The starting design was a 121-residue nanobody (VHH) modelled against helices and connecting loops of a 4'-phosphopantetheinyl transferase family protein from Flavobacteriaceae. The target sequence may represent a single domain of that protein.

Target sequence: MPLYKTIKPNSYTSIFVWKIEESFDELLENTPLTERSENRLLSMKSELHQRGFLSVRHLLKAAGYNDFDLYYTDNGKPHLKDGNHISITHSFTFSALIISDIEVGIDIEKNREKIKIIQHKFVNFERGFIHEDDD

Starting nanobody: QVQLVETGGGLVQPGGSLRLSCAASGFDISKYRLGWARQVPGKGLEWVSYIIKNGYTLYQDSVKGRFTISRDNAKSTVYLQMNSLKPEDTAVYYCATISYDEETGDLTGSWGQGTQVTVSS

Modelled complex:
Amino acid sequence: MPLYKTIKPNSYTSIFVWKIEESFDELLENTPLTERSENRLLSMKSELHQRGFLSVRHLLKAAGYNDFDLYYTDNGKPHLKDGNHISITHSFTFSALIISDIEVGIDIEKNREKIKIIQHKFVNFERGFIHEDDD
Amino acid sequence: QVQLVETGGGLVQPGGSLRLSCAASGFDISKYRLGWARQVPGKGLEWVSYIIKNGYTLYQDSVKGRFTISRDNAKSTVYLQMNSLKPEDTAVYYCATISYDEETGDLTGSWGQGTQVTVSS
């Protein structure tokens, strides 16, 4: 189940979660990539990393974006060209992104596949919808 | 026995073209992701291009628009068409299968012996 969950904590924030089950070939097919993204894929030495990277592009598509809507600051953080805020995270078997008109963050807790939402004005909370992926 | 043999290298002037061929034997190339890598003098080995099983391609930014990878599964052959060659393209070019170790996720593969490409006046 590629697109695993869509969560709307409020009217201006959306969270998309991808369960990474596809092969590299399946994820790459029909996925438009910038030259930067192609070069990054070729430099990766782990197919697990490659699949995680590509799954994020599928999450972008689910959110109504594509790889060309991203740009990166000098510290490597992704930003959306339309001015909405984005944060991206992934683990062994899941990737997630959060999009909001306010500054937000998201993190998948290592080895438990739990998602934490970090907002300037909100307390982080645990979402238990990925509870079966214990190591 | 799995073998990959590259041909088509040589000396060419800047702006010239070469077509590399990689003849595969002992396995069915249609089941593999394939690629070309190069060893540039004084640098490490780098991937130049991938072609996946269904024909989608990826290119390193330094060669995109100038190089074209292709495969002919019926002839068990992988090609690299290299146009608008530059002195910095001088390297030994290797063709390879690309697989991964399921336990580590690390990329692995079978490699040819390489063919020298020299771009020089």

Residues are numbered sequentially along each chain, without an antibody numbering scheme. All structures and outcomes described here were predicted by computation, and none was measured experimentally.

CDR2 formed most of the starting interface. Its Ile52 lay against target Phe24, Asp25 and Leu28, its Leu58 against target Leu28, Glu38 and Leu41, and its Tyr50 against target Leu42. Around this largely nonpolar core, hydrogen bonds joined binder Asn54 to target Glu29 and binder Tyr56 to target Asn30. The backbones of binder Lys53, Tyr59 and Asp61 bonded to target Asp25, Glu38 and Asn39, respectively. Salt bridges linked binder Arg33 to target Glu47 and binder Lys64 to target Glu38, while CDR3 met the stretch around target Lys45 and Glu47 through Tyr100, Gly105 and Leu107.

Each variant carried replacements in the nanobody and was compared with the template, the best design at that point.

## Variant 1: Tyr100→Phe

Our model suggested that Tyr100→Phe had little effect on recognition of the target. This CDR3 residue rested against target Glu47 with or without its hydroxyl group, so the ring appeared sufficient for that contact. Elsewhere, the hydrogen bond between the backbone of binder Lys53 and target Asp25 was lost, at no evident net cost. The starting design remained the template.

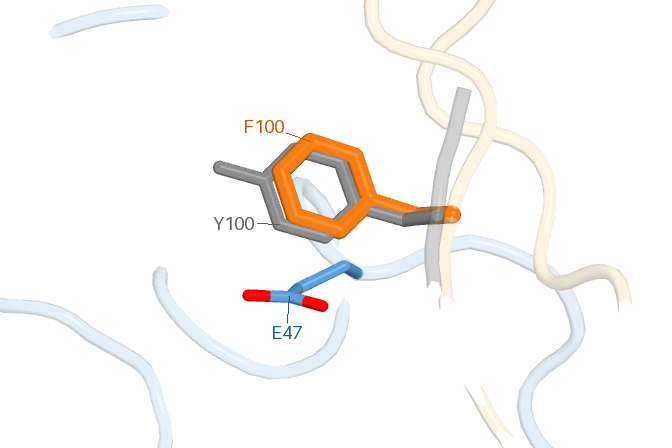
Tyr100→Phe is shown beside target Glu47, with the old side chain in gray, the new one in orange and the target residue in blue. Throughout, dashed lines are the polar contacts of just the one model drawn; the text counts only contacts that most of the models share.

## Variant 2: Gly109→Leu

The Gly109→Leu variant was predicted to bind less strongly than the template. Gly109, in CDR3, had no persistent contact with the target, and the variant could not be placed on the target reliably, so contacts did not explain the result. Glycine allows backbone conformations and tight spaces that leucine does not, and the replacement may have disturbed the loop. Gly109 was kept.

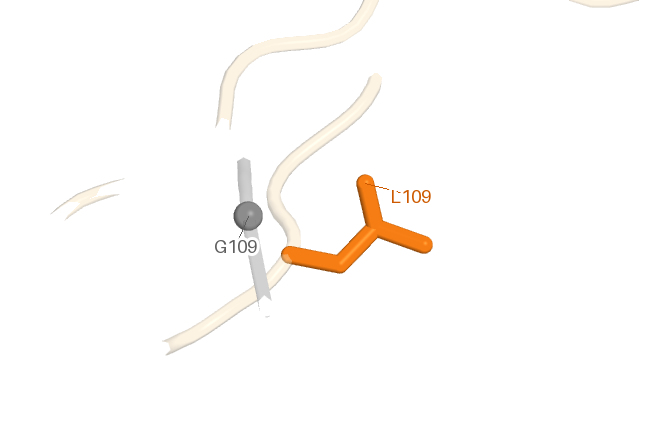
Gly109→Leu is shown with the variant laid onto the earlier design's pose, where no target residue is near enough to be drawn.

## Variant 3: Tyr56→Arg and Leu107→Arg

For Tyr56→Arg together with Leu107→Arg, the prediction was better binding. In CDR2, Tyr56 had touched target Glu29 and Asn30 and hydrogen-bonded to the latter. Arg56 instead lay against target Leu28 and bonded to the backbones of Leu28 and Thr31. In CDR3, Leu107 had made a backbone-to-backbone hydrogen bond with target Lys45. Arg107 bonded to the backbones of target Met44 and Lys45 while preserving the packing against Lys45 and Glu47. Binder Arg33 also gained a salt bridge to target Asp25.

Arginine's long side chain ends in several hydrogen-bond donors, which plausibly suited exposed backbone carbonyls at both sites. This comparison could not divide the gain between the replacements, and both were carried forward.

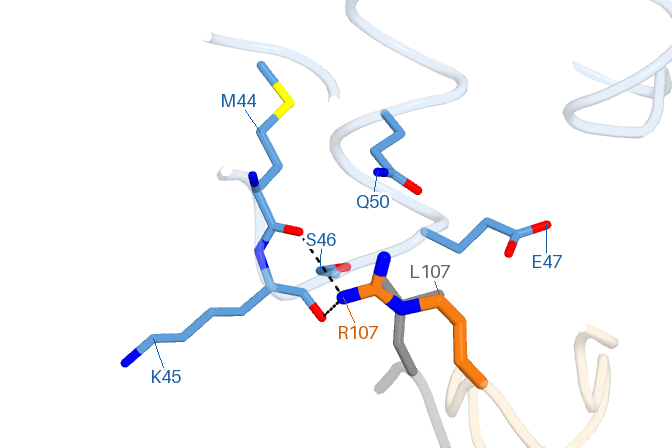
Leu107→Arg is shown with target Met44, Lys45, Ser46, Glu47 and Gln50.

## Variant 4: Tyr100→Phe

When Tyr100→Phe was made in the new template, its computed consequence for complex formation was a gain. Here Tyr100 had contacted target Glu47 and Leu48 and hydrogen-bonded to target Arg51. Phe100 kept the packing and gave up the hydrogen bond. A less polar ring may have suited the neighbouring leucine, but the contacts did not clearly account for the improvement. Since the same replacement had been neutral earlier, its value seemed to depend on the surrounding sequence. Phe100 entered the template.

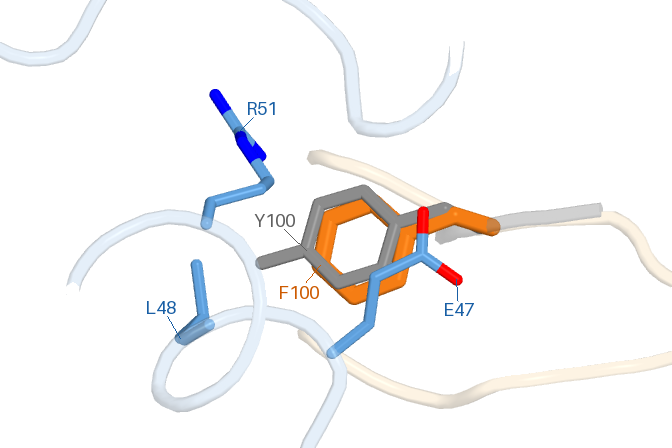
Tyr100→Phe is shown with target Glu47, Leu48 and Arg51.

## Variant 5: Tyr50→Leu

Our model suggested that Tyr50→Leu hindered recognition of the target. In this template, the CDR2 tyrosine spanned target Phe24 and Leu42, whereas leucine reached only Leu42. The smaller side chain probably left part of this hydrophobic patch uncovered. Tyr50 was retained.

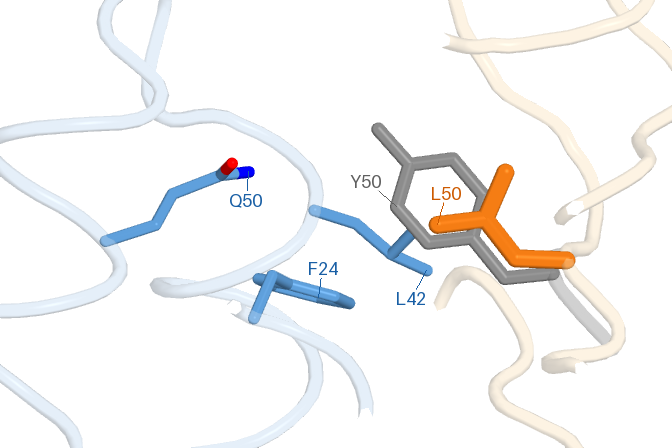
Tyr50→Leu is shown with target Phe24, Leu42 and Gln50.

## Variant 6: Arg56→Tyr

The Arg56→Tyr variant seemed, by prediction, to bind far less strongly than the template. Restoring the original residue removed the arginine that had bonded to the backbones of target Leu28 and Thr31, and no dependable binding geometry emerged. This single replacement supported an important role for Arg56 in the template. Tyrosine had been accommodated in the starting design, however, so the size of the penalty may have depended on the intervening CDR3 changes. Arg56 stayed.

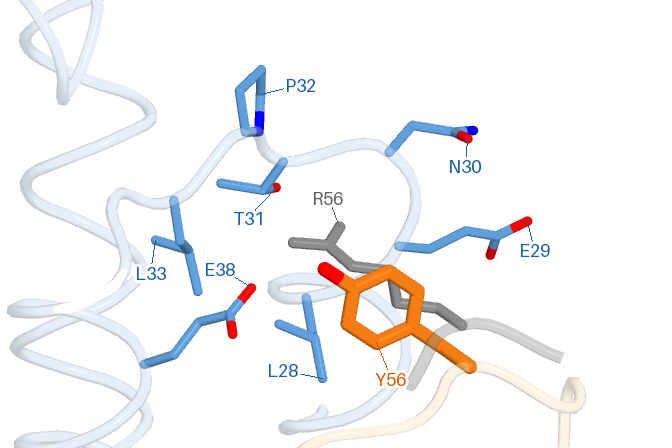
Arg56→Tyr is shown with the target segment from Leu28 to Leu33 and with target Glu38.

## Variant 7: Glu102→Pro

For Glu102→Pro, the expected result was much worse binding. In the template, Glu102 of CDR3 formed a salt bridge with target Arg51, while proline made no lasting contact. Farther away, the backbone of binder Tyr59 lost its hydrogen bond to target Glu38, and binder Asp61 came close to the similarly charged target Glu35. Loss of the charge pair was a likely cause, perhaps compounded by proline's restriction of the loop backbone. The replacement was not adopted.

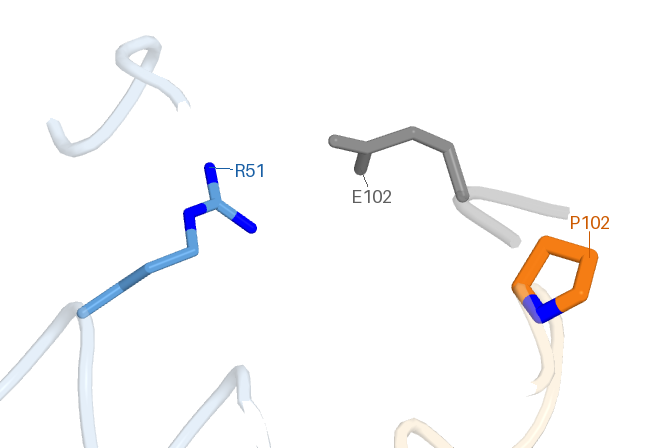
Glu102→Pro is shown with target Arg51.

## Variant 8: Glu102→Trp

The modelled consequence of Glu102→Trp for complex formation was a large loss. Tryptophan could not reproduce the salt bridge to target Arg51, and the variant's position on the target was uncertain. Proline and tryptophan differ greatly in shape but both lack a negative charge, which pointed to the carboxylate as the useful feature, although added bulk may also have mattered here. Glu102 was kept.

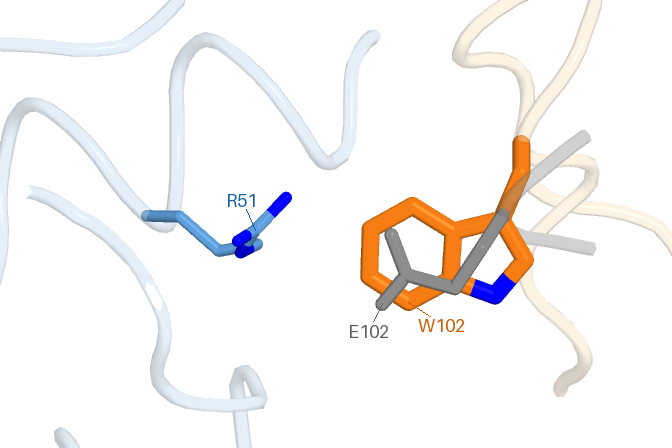
Glu102→Trp is shown with target Arg51.

## Variant 9: Leu58→Asp

Our model suggested that Leu58→Asp severely hindered recognition of the target. This CDR2 leucine had been nestled among target Leu28, Glu38 and Leu42, and no reliable complex was obtained with aspartate. In the template's arrangement, the replacement would have put a negative charge against nonpolar side chains and next to another carboxylate. The cost of shedding water, together with charge repulsion, offered a likely explanation. The template was unchanged.

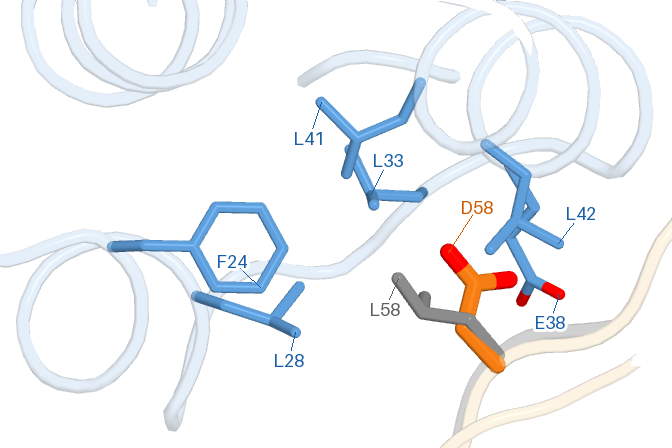
Leu58→Asp is shown with the variant laid onto the earlier design's pose, among target Phe24, Leu28, Leu33, Glu38, Leu41 and Leu42.

## Variant 10: Tyr59→Phe and Phe100→Val

The variant combining Tyr59→Phe and Phe100→Val was predicted to bind much less strongly than the template. Tyr59, in CDR2, had bonded to target Glu38 through its backbone, and Phe100 had rested on target Glu47 and Leu48. The new contacts could not be assigned with confidence. Phenylalanine can make the same backbone bond as tyrosine, whereas valine lacks the reach of an aromatic ring, so position 100 was the more plausible source of the loss. The pair alone could not establish this, and neither replacement was kept.

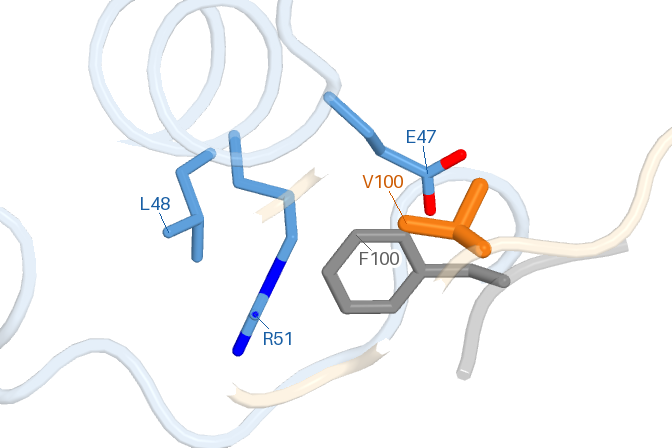
Phe100→Val is shown with target Glu47, Leu48 and Arg51.

## Variant 11: Leu58→Ile

For Leu58→Ile, the computed outcome was better binding. Isoleucine preserved the contacts with target Leu28, Glu38 and Leu42 and also reached Leu41, which Leu58 had touched in the starting design but not in this template. Binder Trp47, in the framework, additionally settled against target Leu42. Moving the branch point of the side chain, without changing its size or nonpolar character, apparently improved the fit to this leucine-rich surface. Ile58 was carried forward.

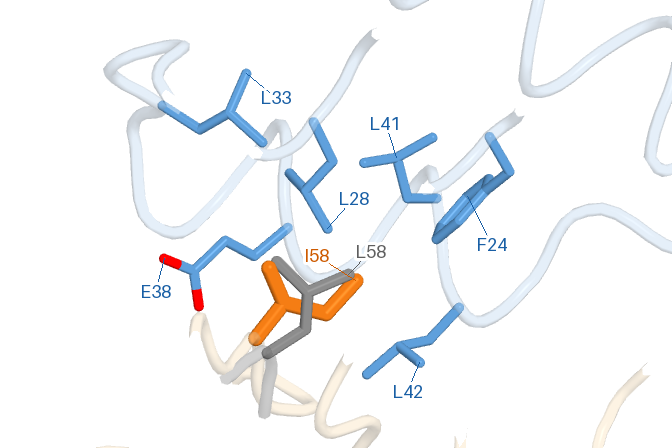
Leu58→Ile is shown among target Phe24, Leu28, Leu33, Glu38, Leu41 and Leu42.

## Variant 12: Phe100→Tyr

Phe100→Tyr made no appreciable difference to predicted complex formation. Both rings lay against target Glu47 and Leu48, and binder Lys64 gained a packing contact with target Glu38. The restored hydroxyl did not form the bond to target Arg51 seen in an earlier template. Across the comparisons at this position, phenylalanine thus matched or exceeded tyrosine, but its advantage was not general. Phe100 remained in place.

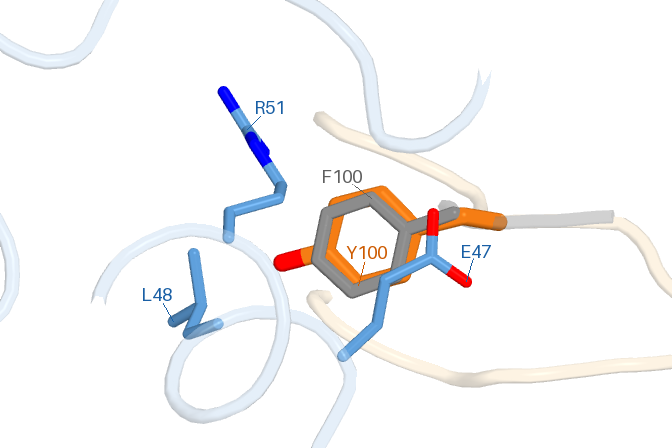
Phe100→Tyr is shown with target Glu47, Leu48 and Arg51.

## Variant 13: Tyr50→Leu

Our model suggested that Tyr50→Leu, made in the Ile58 template, left recognition of the target essentially unchanged. This time leucine contacted both target Phe24 and Leu42, as tyrosine did, and binder Lys64 gained packing against target Glu38. The earlier penalty for this replacement had coincided with loss of the Phe24 contact, so covering the patch may have mattered more than having an aromatic ring. With no gain predicted, Tyr50 was retained.

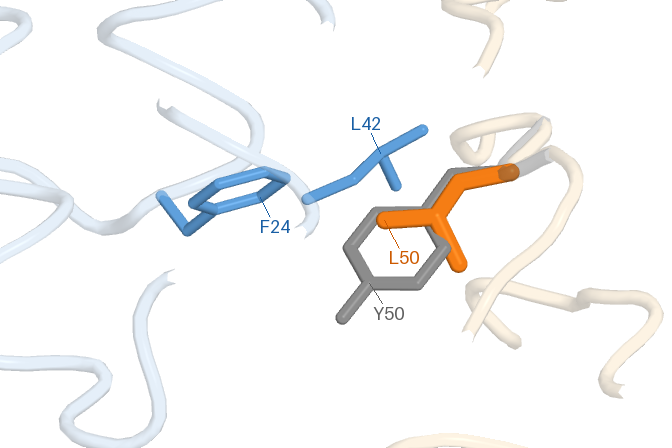
Tyr50→Leu is shown with the old binder laid onto the new pose, beside target Phe24 and Leu42.

## Variant 14: Arg56→Ser

The Arg56→Ser variant was expected to bind far less strongly than the template. It yielded no trustworthy placement on the target. Serine can donate a hydrogen bond, but it was probably too short to reach the backbones of target Leu28 and Thr31 or to lie along Leu28 as arginine had. Neither a small polar residue nor a large aromatic one had substituted for Arg56, which was kept.

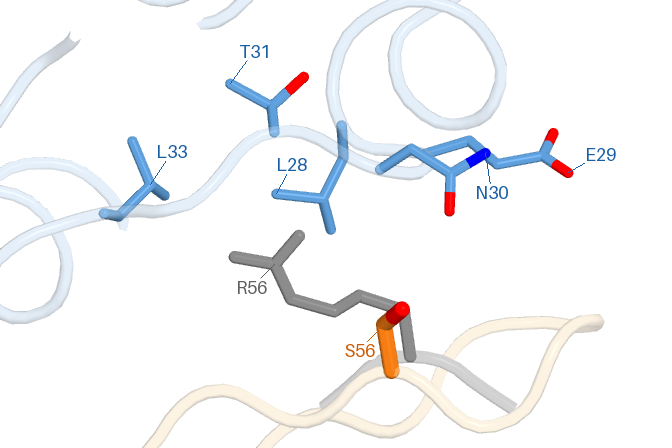
Arg56→Ser is shown with target Leu28, Glu29, Asn30, Thr31 and Leu33.

## Variant 15: Tyr59→Phe

For Tyr59→Phe alone, the prediction was little or no change in binding. The hydrogen bond to target Glu38 came from the binder's backbone and survived removal of the hydroxyl. This strengthened the inference that Phe100→Val had caused the loss in variant 10, although the templates differed at position 58. Tyr59 was left in place.

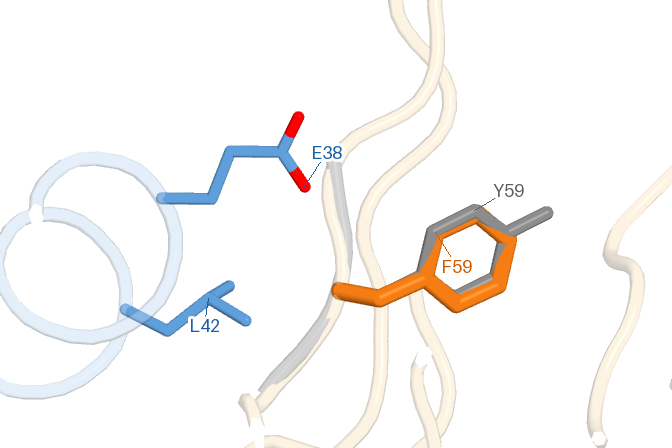
Tyr59→Phe is shown with target Glu38 and Leu42.

## The final design and the target's preferences

The best design was variant 11, which carried Tyr56→Arg, Leu58→Ile, Tyr100→Phe and Leu107→Arg. It was predicted to bind far better than the starting design, and its interface was modelled with moderate confidence.

Final nanobody: QVQLVETGGGLVQPGGSLRLSCAASGFDISKYRLGWARQVPGKGLEWVSYIIKNGRTIYQDSVKGRFTISRDNAKSTVYLQMNSLKPEDTAVYYCATISFDEETGDRTGSWGQGTQVTVSS

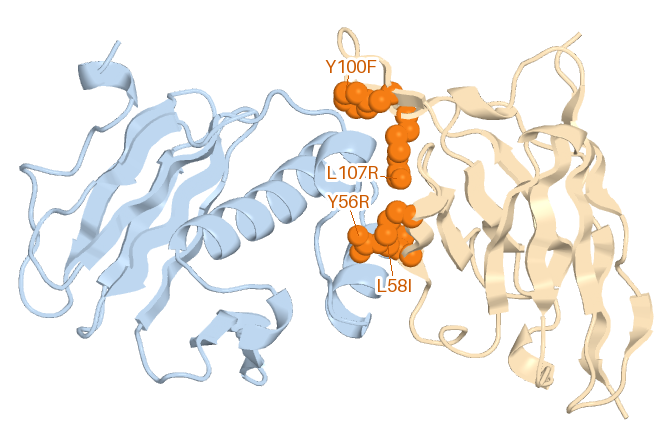
The whole final complex is shown with the target in pale blue, the binder in pale orange and the side chains that differ from the start as orange spheres.

The predictions favored a nonpolar CDR2 core over target Phe24, Leu28, Leu41 and Leu42. Isoleucine was the best residue tried at binder position 58, and position 50 appeared to need a side chain spanning target Phe24 and Leu42, which tyrosine did in both templates where leucine was tried. In CDR3, an aromatic ring at position 100 was favored against target Glu47 and Leu48, with the hydroxyl dispensable.

Around this core, the predictions favored arginine at binder position 56, reaching the backbones of target Leu28 and Thr31, and glutamate at position 102, facing target Arg51. Binder Arg107 bonded to the backbones of target Met44 and Lys45, but its contribution was never isolated. Binder Arg33, Ile52 and Asn54 also held contacts in the final design but were not varied, while position 59 acted through its backbone and accepted either tyrosine or phenylalanine.

The predictions argued against aspartate at binder position 58, tyrosine or serine in place of Arg56, proline or tryptophan in place of Glu102, leucine in place of Gly109 and, less directly, valine at position 100.